# Changing a minibinder against an actinomycete dehydratase

The target is a dehydratase from Actinomycetes, or possibly one domain of it.

Target sequence: MTSPVLAVPRPVREPGRDEGSGGWSAGFSVTVDESEPVFAGHYPDFPIFPGVCVMECVRRAAEAAKPPESGELRLTAVESSRFLAAVHPGDELAIELTWSPRGEDWRCSARVATERGQAASVRLRYRREATA

Starting binder: MPKRKLIVILRDKDGKRKTFTLEKGKPKQTKEDDGVTVTLDSDGTIAIEFEDIEIEYIYVLDN

The predicted pose of the binder on its target:
Amino acid sequence: MTSPVLAVPRPVREPGRDEGSGGWSAGFSVTVDESEPVFAGHYPDFPIFPGVCVMECVRRAAEAAKPPESGELRLTAVESSRFLAAVHPGDELAIELTWSPRGEDWRCSARVATERGQAASVRLRYRREATA
Amino acid sequence: MPKRKLIVILRDKDGKRKTFTLEKGKPKQTKEDDGVTVTLDSDGTIAIEFEDIEIEYIYVLDN
């Protein structure tokens, strides 16, 4: 509850193995409400910017939909991220993500779109925590 | 006047905050601070790596 972004991704396609591809994927929707504190400059750690933290939305969705065999994961890198279009108050974000193993690590790739088209692409790398 | 900046703000679990400011439209830039490396490529691609740091949150502002 300490994140500067209040929006919570809602599942629109349950996490699961795609029977066609075999990959672990999920779909989420996020409503970017005008009341988000980032629009009002509420958080002292984040200077006022008229945008939504797309990266944080992606990170929350990815962690909510991690593969059951992954165990506990720790974010170790943003391997690649591109922000292609602005996100405005009132936008609905569609997040499509796919998890895949990478040796001892895991990768989550996400595409983020609004009604105007693709807004971002993000690729996250996670490392498996030591056995709890 | 420079129009486009990228700001990366990270906070670790000890409450330590790091802020990186990079300018878009320049050749590849890399900035490092205490185990965190941020790279902005000329095509706008961003990479962030954490060296033994447990991150509480990451905020990327593309202005």

All structures and outcomes here come from a structural model, so they are plausible predictions that no experiment has checked.

## Ile46→Asn

The first mutant carries Ile46→Asn in the binder's fifth strand, and predicted binding is much weaker. Ile46 makes a main-chain hydrogen bond with the target's Ser81 and rests against both that residue and Phe83. With asparagine, the model cannot place the binder reliably. The two side chains are similar in size, so the likely problem is a polar amide where the target's aromatic ring favors hydrocarbon. Ile46 stays.

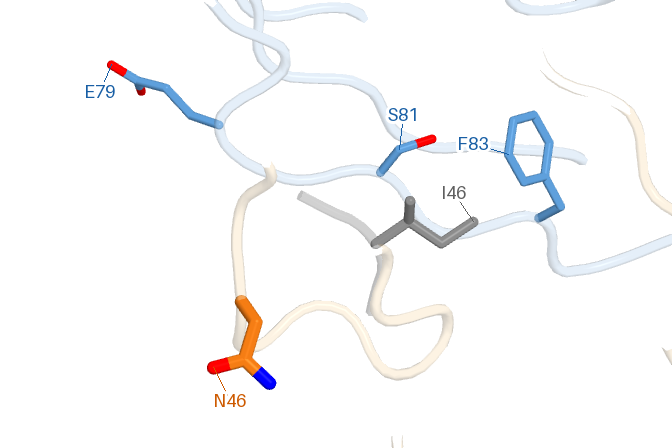
Ile46→Asn overlaid on the earlier pose, with the old side chain in gray, the new one in orange and the target's Glu79, Ser81 and Phe83 in blue. These views use one predicted model apiece and draw its polar contacts as dashes; some don't hold up in repeat predictions, and the text doesn't count them.

## Glu32→Lys

Glu32→Lys reverses a charge in the binder's third strand and gives stronger predicted binding. Neither side chain keeps up any contact with the target, and elsewhere the binder's Ile46 stops packing against the target's Ser81. The contacts do not explain the gain. This mutant becomes the best design so far.

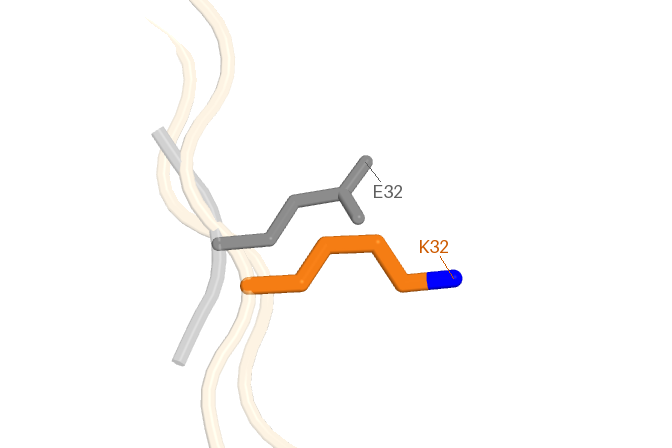
Glu32→Lys, with no target residue near enough to draw.

## Glu51→Asp

With Glu51→Asp in the binder's fifth strand, predicted binding is weaker than for the best design so far. The change keeps the negative charge and shortens the side chain by one carbon. Neither version consistently touches the target, so the interface offers no clear reason. Glutamate is kept.

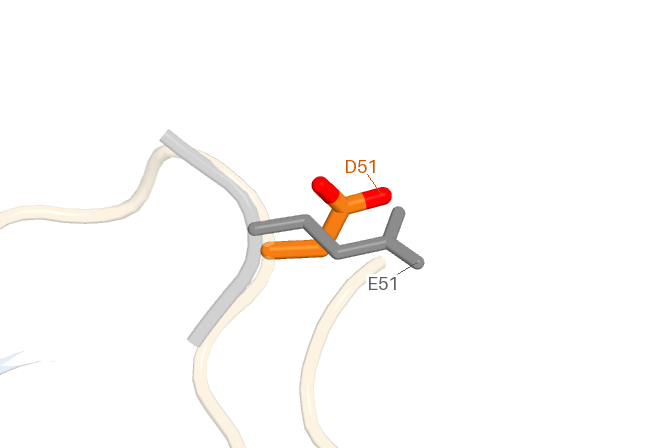
Glu51→Asp, with no target residue in drawing range.

## Phe50→Gln

Phe50→Gln, also in the fifth strand, makes predicted binding far weaker. The binder's Phe50 lies across the target's Leu75, Thr76 and Ala77, and its backbone pairs with that of Thr76. The mutant has no dependable bound position. Glutamine could form the same backbone bond in principle, which suggests that the broad, nonpolar ring helps hold the strands together. The change is dropped.

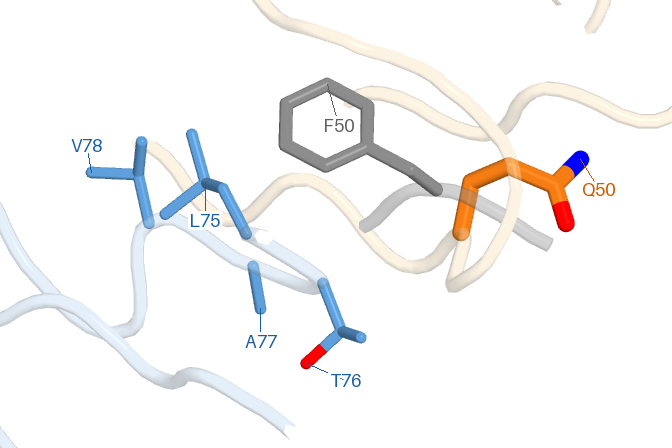
Phe50→Gln overlaid on the earlier pose, beside the target's Leu75, Thr76, Ala77 and Val78.

## Ala47→Ser and Ile48→Met

Two neighbors in the binder's fifth strand change together, Ala47→Ser and Ile48→Met, and predicted binding is stronger. Ser47 only grazes the target's Val78 and Glu79, as alanine does. Met48 retains isoleucine's backbone pairing and packing with Val78.

The new contacts appear nearby, where the binder's Thr45 meets the target's Arg82 and its Phe50 reaches Val78. A longer, more flexible methionine may let the strand settle more closely, but neither change is tested alone. Both join Lys32 in the best design so far.

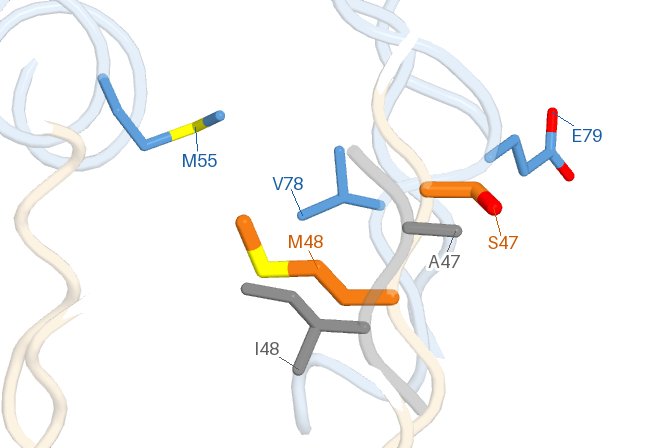
Ile48→Met and Ala47→Ser with the target's Met55, Val78 and Glu79.

## Glu49→Met and Glu56→Asp

Combining Glu49→Met in the fifth strand with Glu56→Asp in the sixth leaves predicted binding much weaker. Locally, little differs. Binder position 49 still skims the target's Thr76 and Ala77, and the backbone at 56 still hydrogen-bonds to the target's Arg59.

Elsewhere, the binder's Ile46 gains a hydrogen bond to the target's Ser81, while its Thr45 and Glu54 lose their packing against the target's Arg82 and Arg74, respectively. These shifts do not clearly account for so large a drop, and neither change is retained.

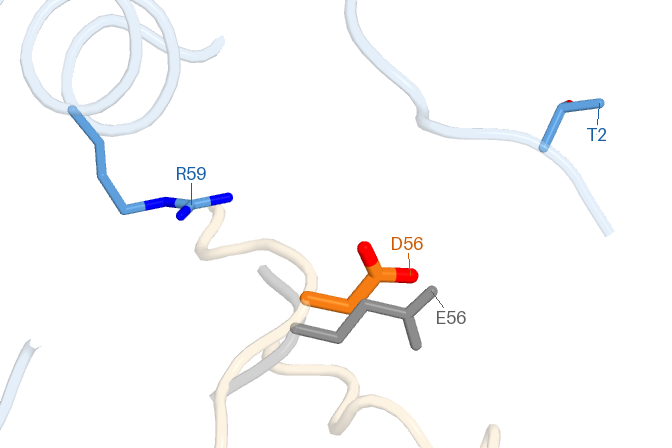
Glu56→Asp with the target's Thr2 and Arg59.

## Lys5→Thr

In the binder's first strand, Lys5→Thr weakens predicted binding. Neither residue has a lasting contact with the target here, and the binder's Tyr57 actually gains one with the target's Pro4. The cause is not evident from the contacts, and lysine remains.

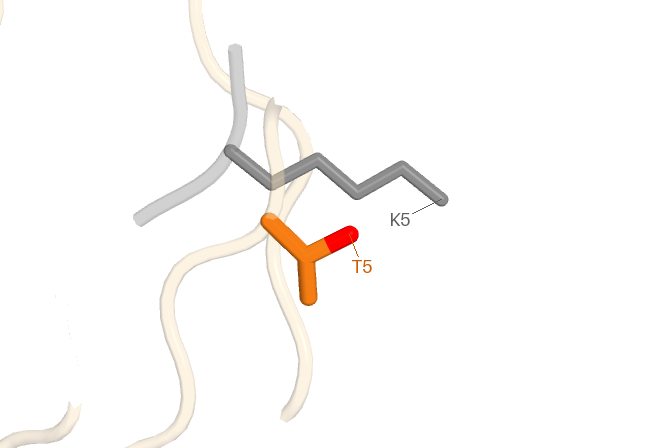
Lys5→Thr, with no target residue close enough to show.

## Met48→Val

Met48→Val shortens a side chain in the binder's fifth strand, and predicted binding becomes far weaker. Met48 packs against the target's Val78 and pairs with its backbone, whereas the valine mutant cannot be docked with confidence. Valine is hydrophobic and well suited to strands, but that seems insufficient. Since both isoleucine and methionine support the interface, this position probably needs their extra reach. Met48 stays.

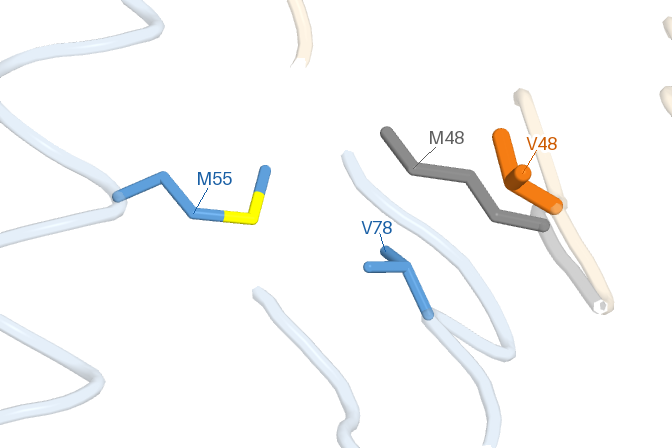
Met48→Val with the target's Met55 and Val78.

## Arg17→Glu, Tyr57→Ser and Tyr59→His

This mutant combines Arg17→Glu in the second strand with Tyr57→Ser and Tyr59→His in the sixth. Predicted binding is stronger. Arg17 brushes the target's Asp45 and Phe46, while Glu17 has no regular partner. Ser57 keeps tyrosine's light touch on the target's Glu56 and Arg59 but loses Thr2. His59 keeps the target's Pro4 and Cys53 and trades Val5 and Phe46 for Phe39 and Glu56.

The binder's Ile7 and Ile9 also gain packing against the target's Tyr43 and Phe39, respectively. Its Ile46 adds a hydrogen bond to the target's Ser81, though its Thr45 leaves Arg82. Replacing two bulky tyrosines may let the sheet approach the target's aromatic loop, but the credit belongs to the set. All three changes are carried forward.

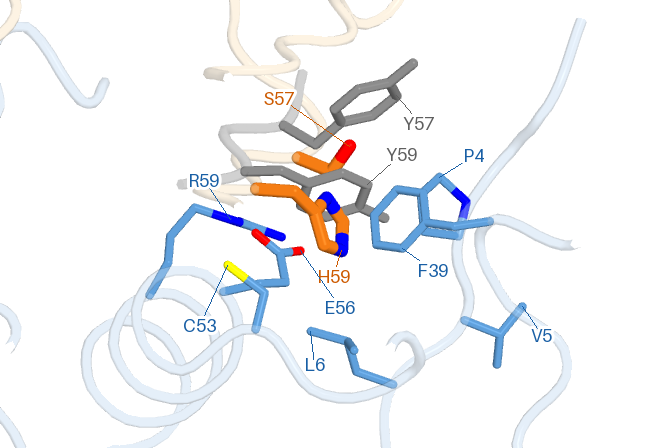
Tyr59→His and Tyr57→Ser among target residues including Pro4, Phe39, Cys53, Glu56 and Arg59.

## Ile7→Ala, Ile9→Phe and Ser57→Asp

Ile7→Ala and Ile9→Phe in the first strand, together with Ser57→Asp in the sixth, give weaker predicted binding. Ala7 keeps the target's Phe46 but loses Tyr43, and Phe9 keeps Tyr43 but loses Phe39. Asp57 packs and hydrogen-bonds with the target's Ser3, yet puts a negative charge near the target's Glu56, which serine only grazes.

The binder's His59 and Leu61 also lose the target's Phe39, and its Ile55 loses Leu75. Poorer packing and charge repulsion could each outweigh the new hydrogen bond. The mutant is set aside.

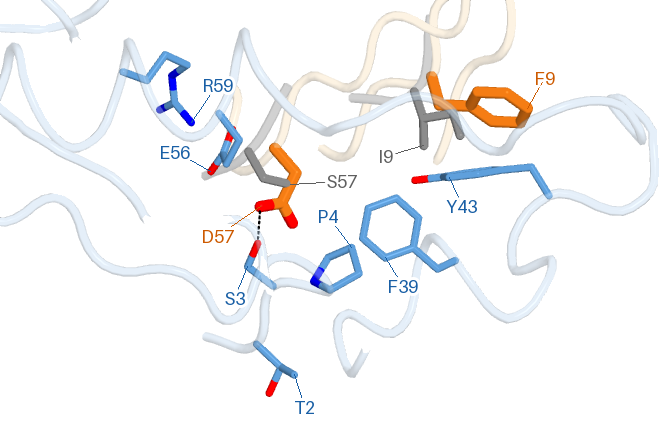
Ser57→Asp and Ile9→Phe with target residues including Ser3, Phe39, Tyr43 and Glu56.

## Lys5→Arg, Phe50→Met and Leu61→Val

Lys5→Arg, Phe50→Met and Leu61→Val alter the first, fifth and sixth strands, and predicted binding is much weaker. In the best design so far, Lys5 now leans on the target's Phe46, Phe50 spans the target's Leu75 to Val78, and Leu61 meets its Phe39, Tyr43 and Phe46. The mutant yields no trustworthy complex.

Each change preserves charge or hydrophobicity, so shape probably matters, although no single change can be blamed. None is kept.

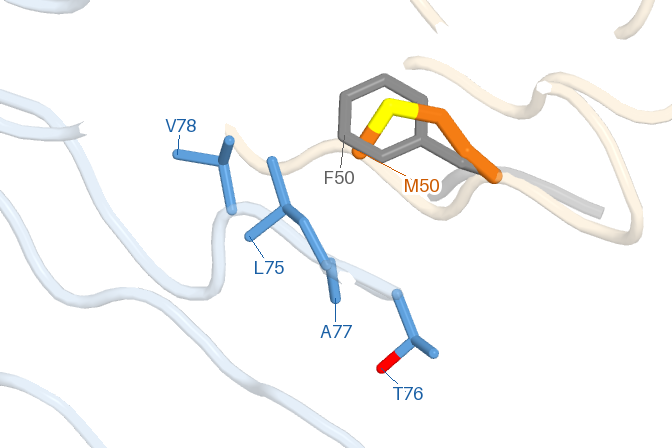
Phe50→Met beside the target's Leu75, Thr76, Ala77 and Val78.

## Glu54→Leu

After Glu54→Leu in the binder's sixth strand, predicted binding is far weaker. Glu54 sits near the target's similarly charged Glu129. Leucine removes that apparent conflict and packs against the target's Arg74.

However, the binder's Ile7 loses the target's Tyr43 and Phe46, and its Ile9 loses Phe39. The local gain may come at the cost of packing elsewhere, though how the two are linked is unclear. Glu54 remains.

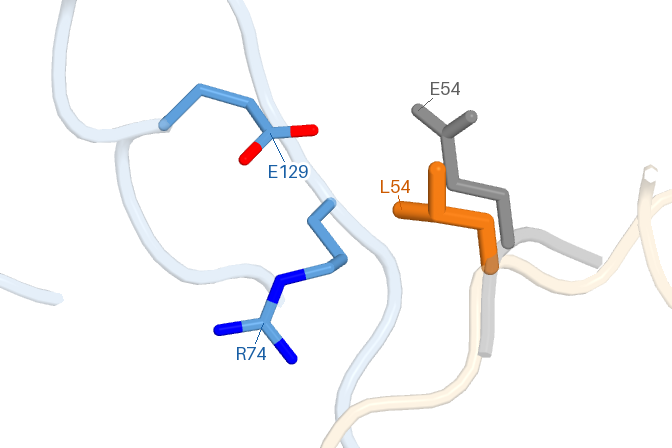
Glu54→Leu with the target's Arg74 and Glu129.

## Ile46→Met, Met48→Asp and Glu54→Gln

Ile46→Met and Met48→Asp in the fifth strand come with Glu54→Gln in the sixth. The result is much weaker predicted binding. The original residues lie by the target's Ser81 and Phe83, its Val78 and its Glu129, respectively, and the mutant's placement is too uncertain to assign contacts. A short, charged aspartate beside nonpolar Val78 is a plausible cause, but the other changes may contribute. All three are discarded.

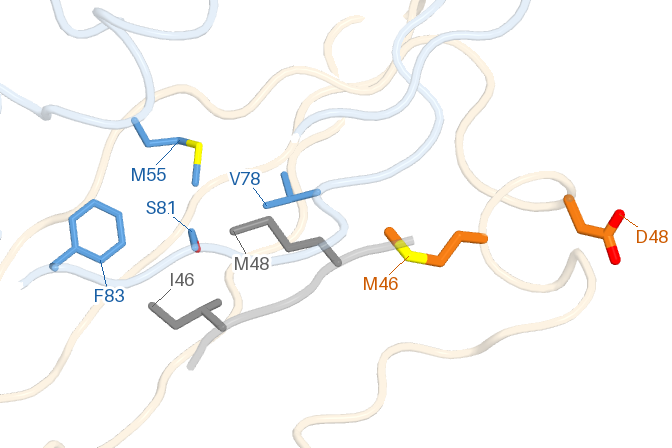
Ile46→Met and Met48→Asp overlaid on the earlier pose, with the target's Met55, Val78, Ser81 and Phe83.

## Lys5→Leu and Phe50→Thr

Pairing Lys5→Leu in the first strand with Phe50→Thr in the fifth sharply weakens predicted binding. Where the original side chains cover the target's Phe46 and its Leu75 to Val78 stretch, the model now finds no convincing arrangement. The change at position 5 clouds the comparison, but glutamine, methionine and threonine at binder position 50 all accompany this result, consistent with a need for the ring. Neither change is adopted.

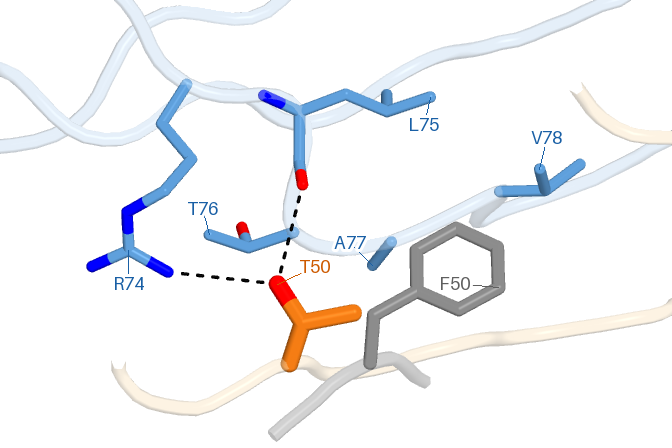
Phe50→Thr with the target's Arg74, Leu75, Thr76, Ala77 and Val78.

## Ile7→Tyr, Val60→Asp and Asn63→Leu

With Ile7→Tyr in the first strand, Val60→Asp in the sixth and Asn63→Leu at the binder's tail, predicted binding is weaker. The binder shifts on the target. Tyr7 gives up the target's Tyr43 and Phe46 for a faint contact with Val52. Asp60 leaves the target's Met55 and Phe83 to lie against His42 and Pro50, hydrogen-bonding to the histidine. Leu63 pairs with the backbone of the target's Gly41, replacing asparagine's hydrogen bond to the Asp45 backbone and its contact with Phe46.

Other contacts rearrange too, with the binder's Ile46 and Met48 now meeting the target's Met55. A charge facing that hydrophobic patch may drive the shift, although this is not isolated. The changes are dropped.

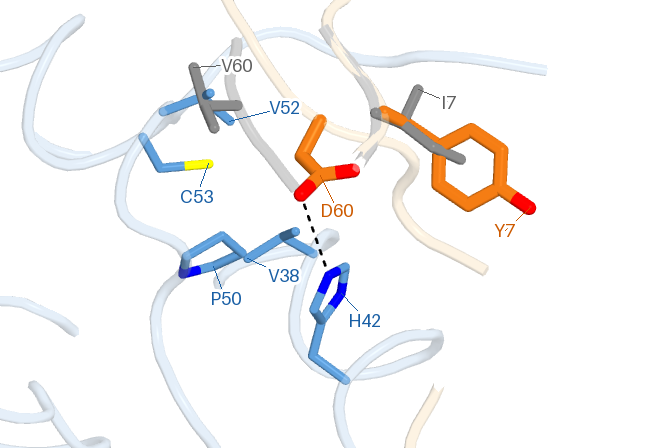
Val60→Asp and Ile7→Tyr, with the earlier binder overlaid on the mutant's pose, near the target's Val38, His42, Pro50, Val52 and Cys53.

## Ile53→Arg, Ser57→Tyr and Val60→Ile

Ile53→Arg in a binder loop, plus Ser57→Tyr and Val60→Ile in the sixth strand, makes predicted binding far weaker. Arg53 lightly touches the target's Arg74, as isoleucine does, and also Leu75. Tyr57 rests on the target's Ser3 instead of skimming Glu56 and Arg59. Ile60 keeps the target's Phe83 but loses Met55.

The binder's Ile55 gains a backbone hydrogen bond to the target's Arg59 but leaves Leu75, while its Ile7 and Ile9 lose Tyr43 and Phe39. Three larger side chains may keep the sheet from seating closely. None is carried forward.

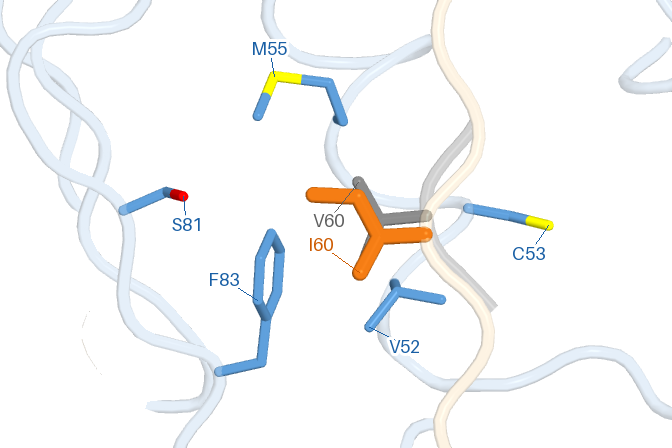
Val60→Ile with the target's Val52, Cys53, Met55, Ser81 and Phe83.

## The final design and what the target favors

The best design overall carries Arg17→Glu, Glu32→Lys, Ala47→Ser, Ile48→Met, Tyr57→Ser and Tyr59→His. Its predicted binding is much stronger than that of the starting binder, and its interface is modelled with confidence.

Final binder: MPKRKLIVILRDKDGKEKTFTLEKGKPKQTKKDDGVTVTLDSDGTISMEFEDIEIESIHVLDN

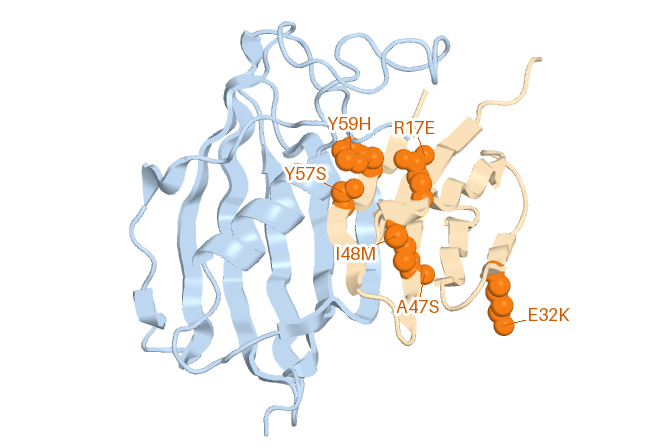
The final complex, with the target in pale blue, the binder in pale orange and side chains that differ from the start as orange spheres.

The predictions favor a binder strand that pairs with the target's backbone at Thr76, Val78 and Ser81 and supports those bonds with hydrophobic side chains. On the binder, that means isoleucine at 46 against the target's Phe83, methionine or isoleucine at 48 against Val78, and phenylalanine at 50 across Leu75 to Val78. Asn46, Val48 or Gln50 alone is enough to undo the predicted complex.

They also favor close coverage of the target's aromatic Phe39, Tyr43 and Phe46 by the binder's aliphatic Ile7, Ile9 and Leu61, helped by Lys5, His59 and Asn63. The binder's nonpolar Ile58 and Val60 cover the target's Met55, and its Ile55 covers Leu75. A small, neutral residue at binder position 57 and valine at 60 appear preferable to charged or bulkier ones, though that evidence comes from combined changes.

The main things to avoid, by these predictions, are polar or shorter side chains at binder positions 46, 48 and 50, and new local contacts that cost packing on the aromatic loop. The model also prefers the binder's Lys32, Glu51 and Glu54 to the alternatives tried, even though their own contacts would not suggest keeping them.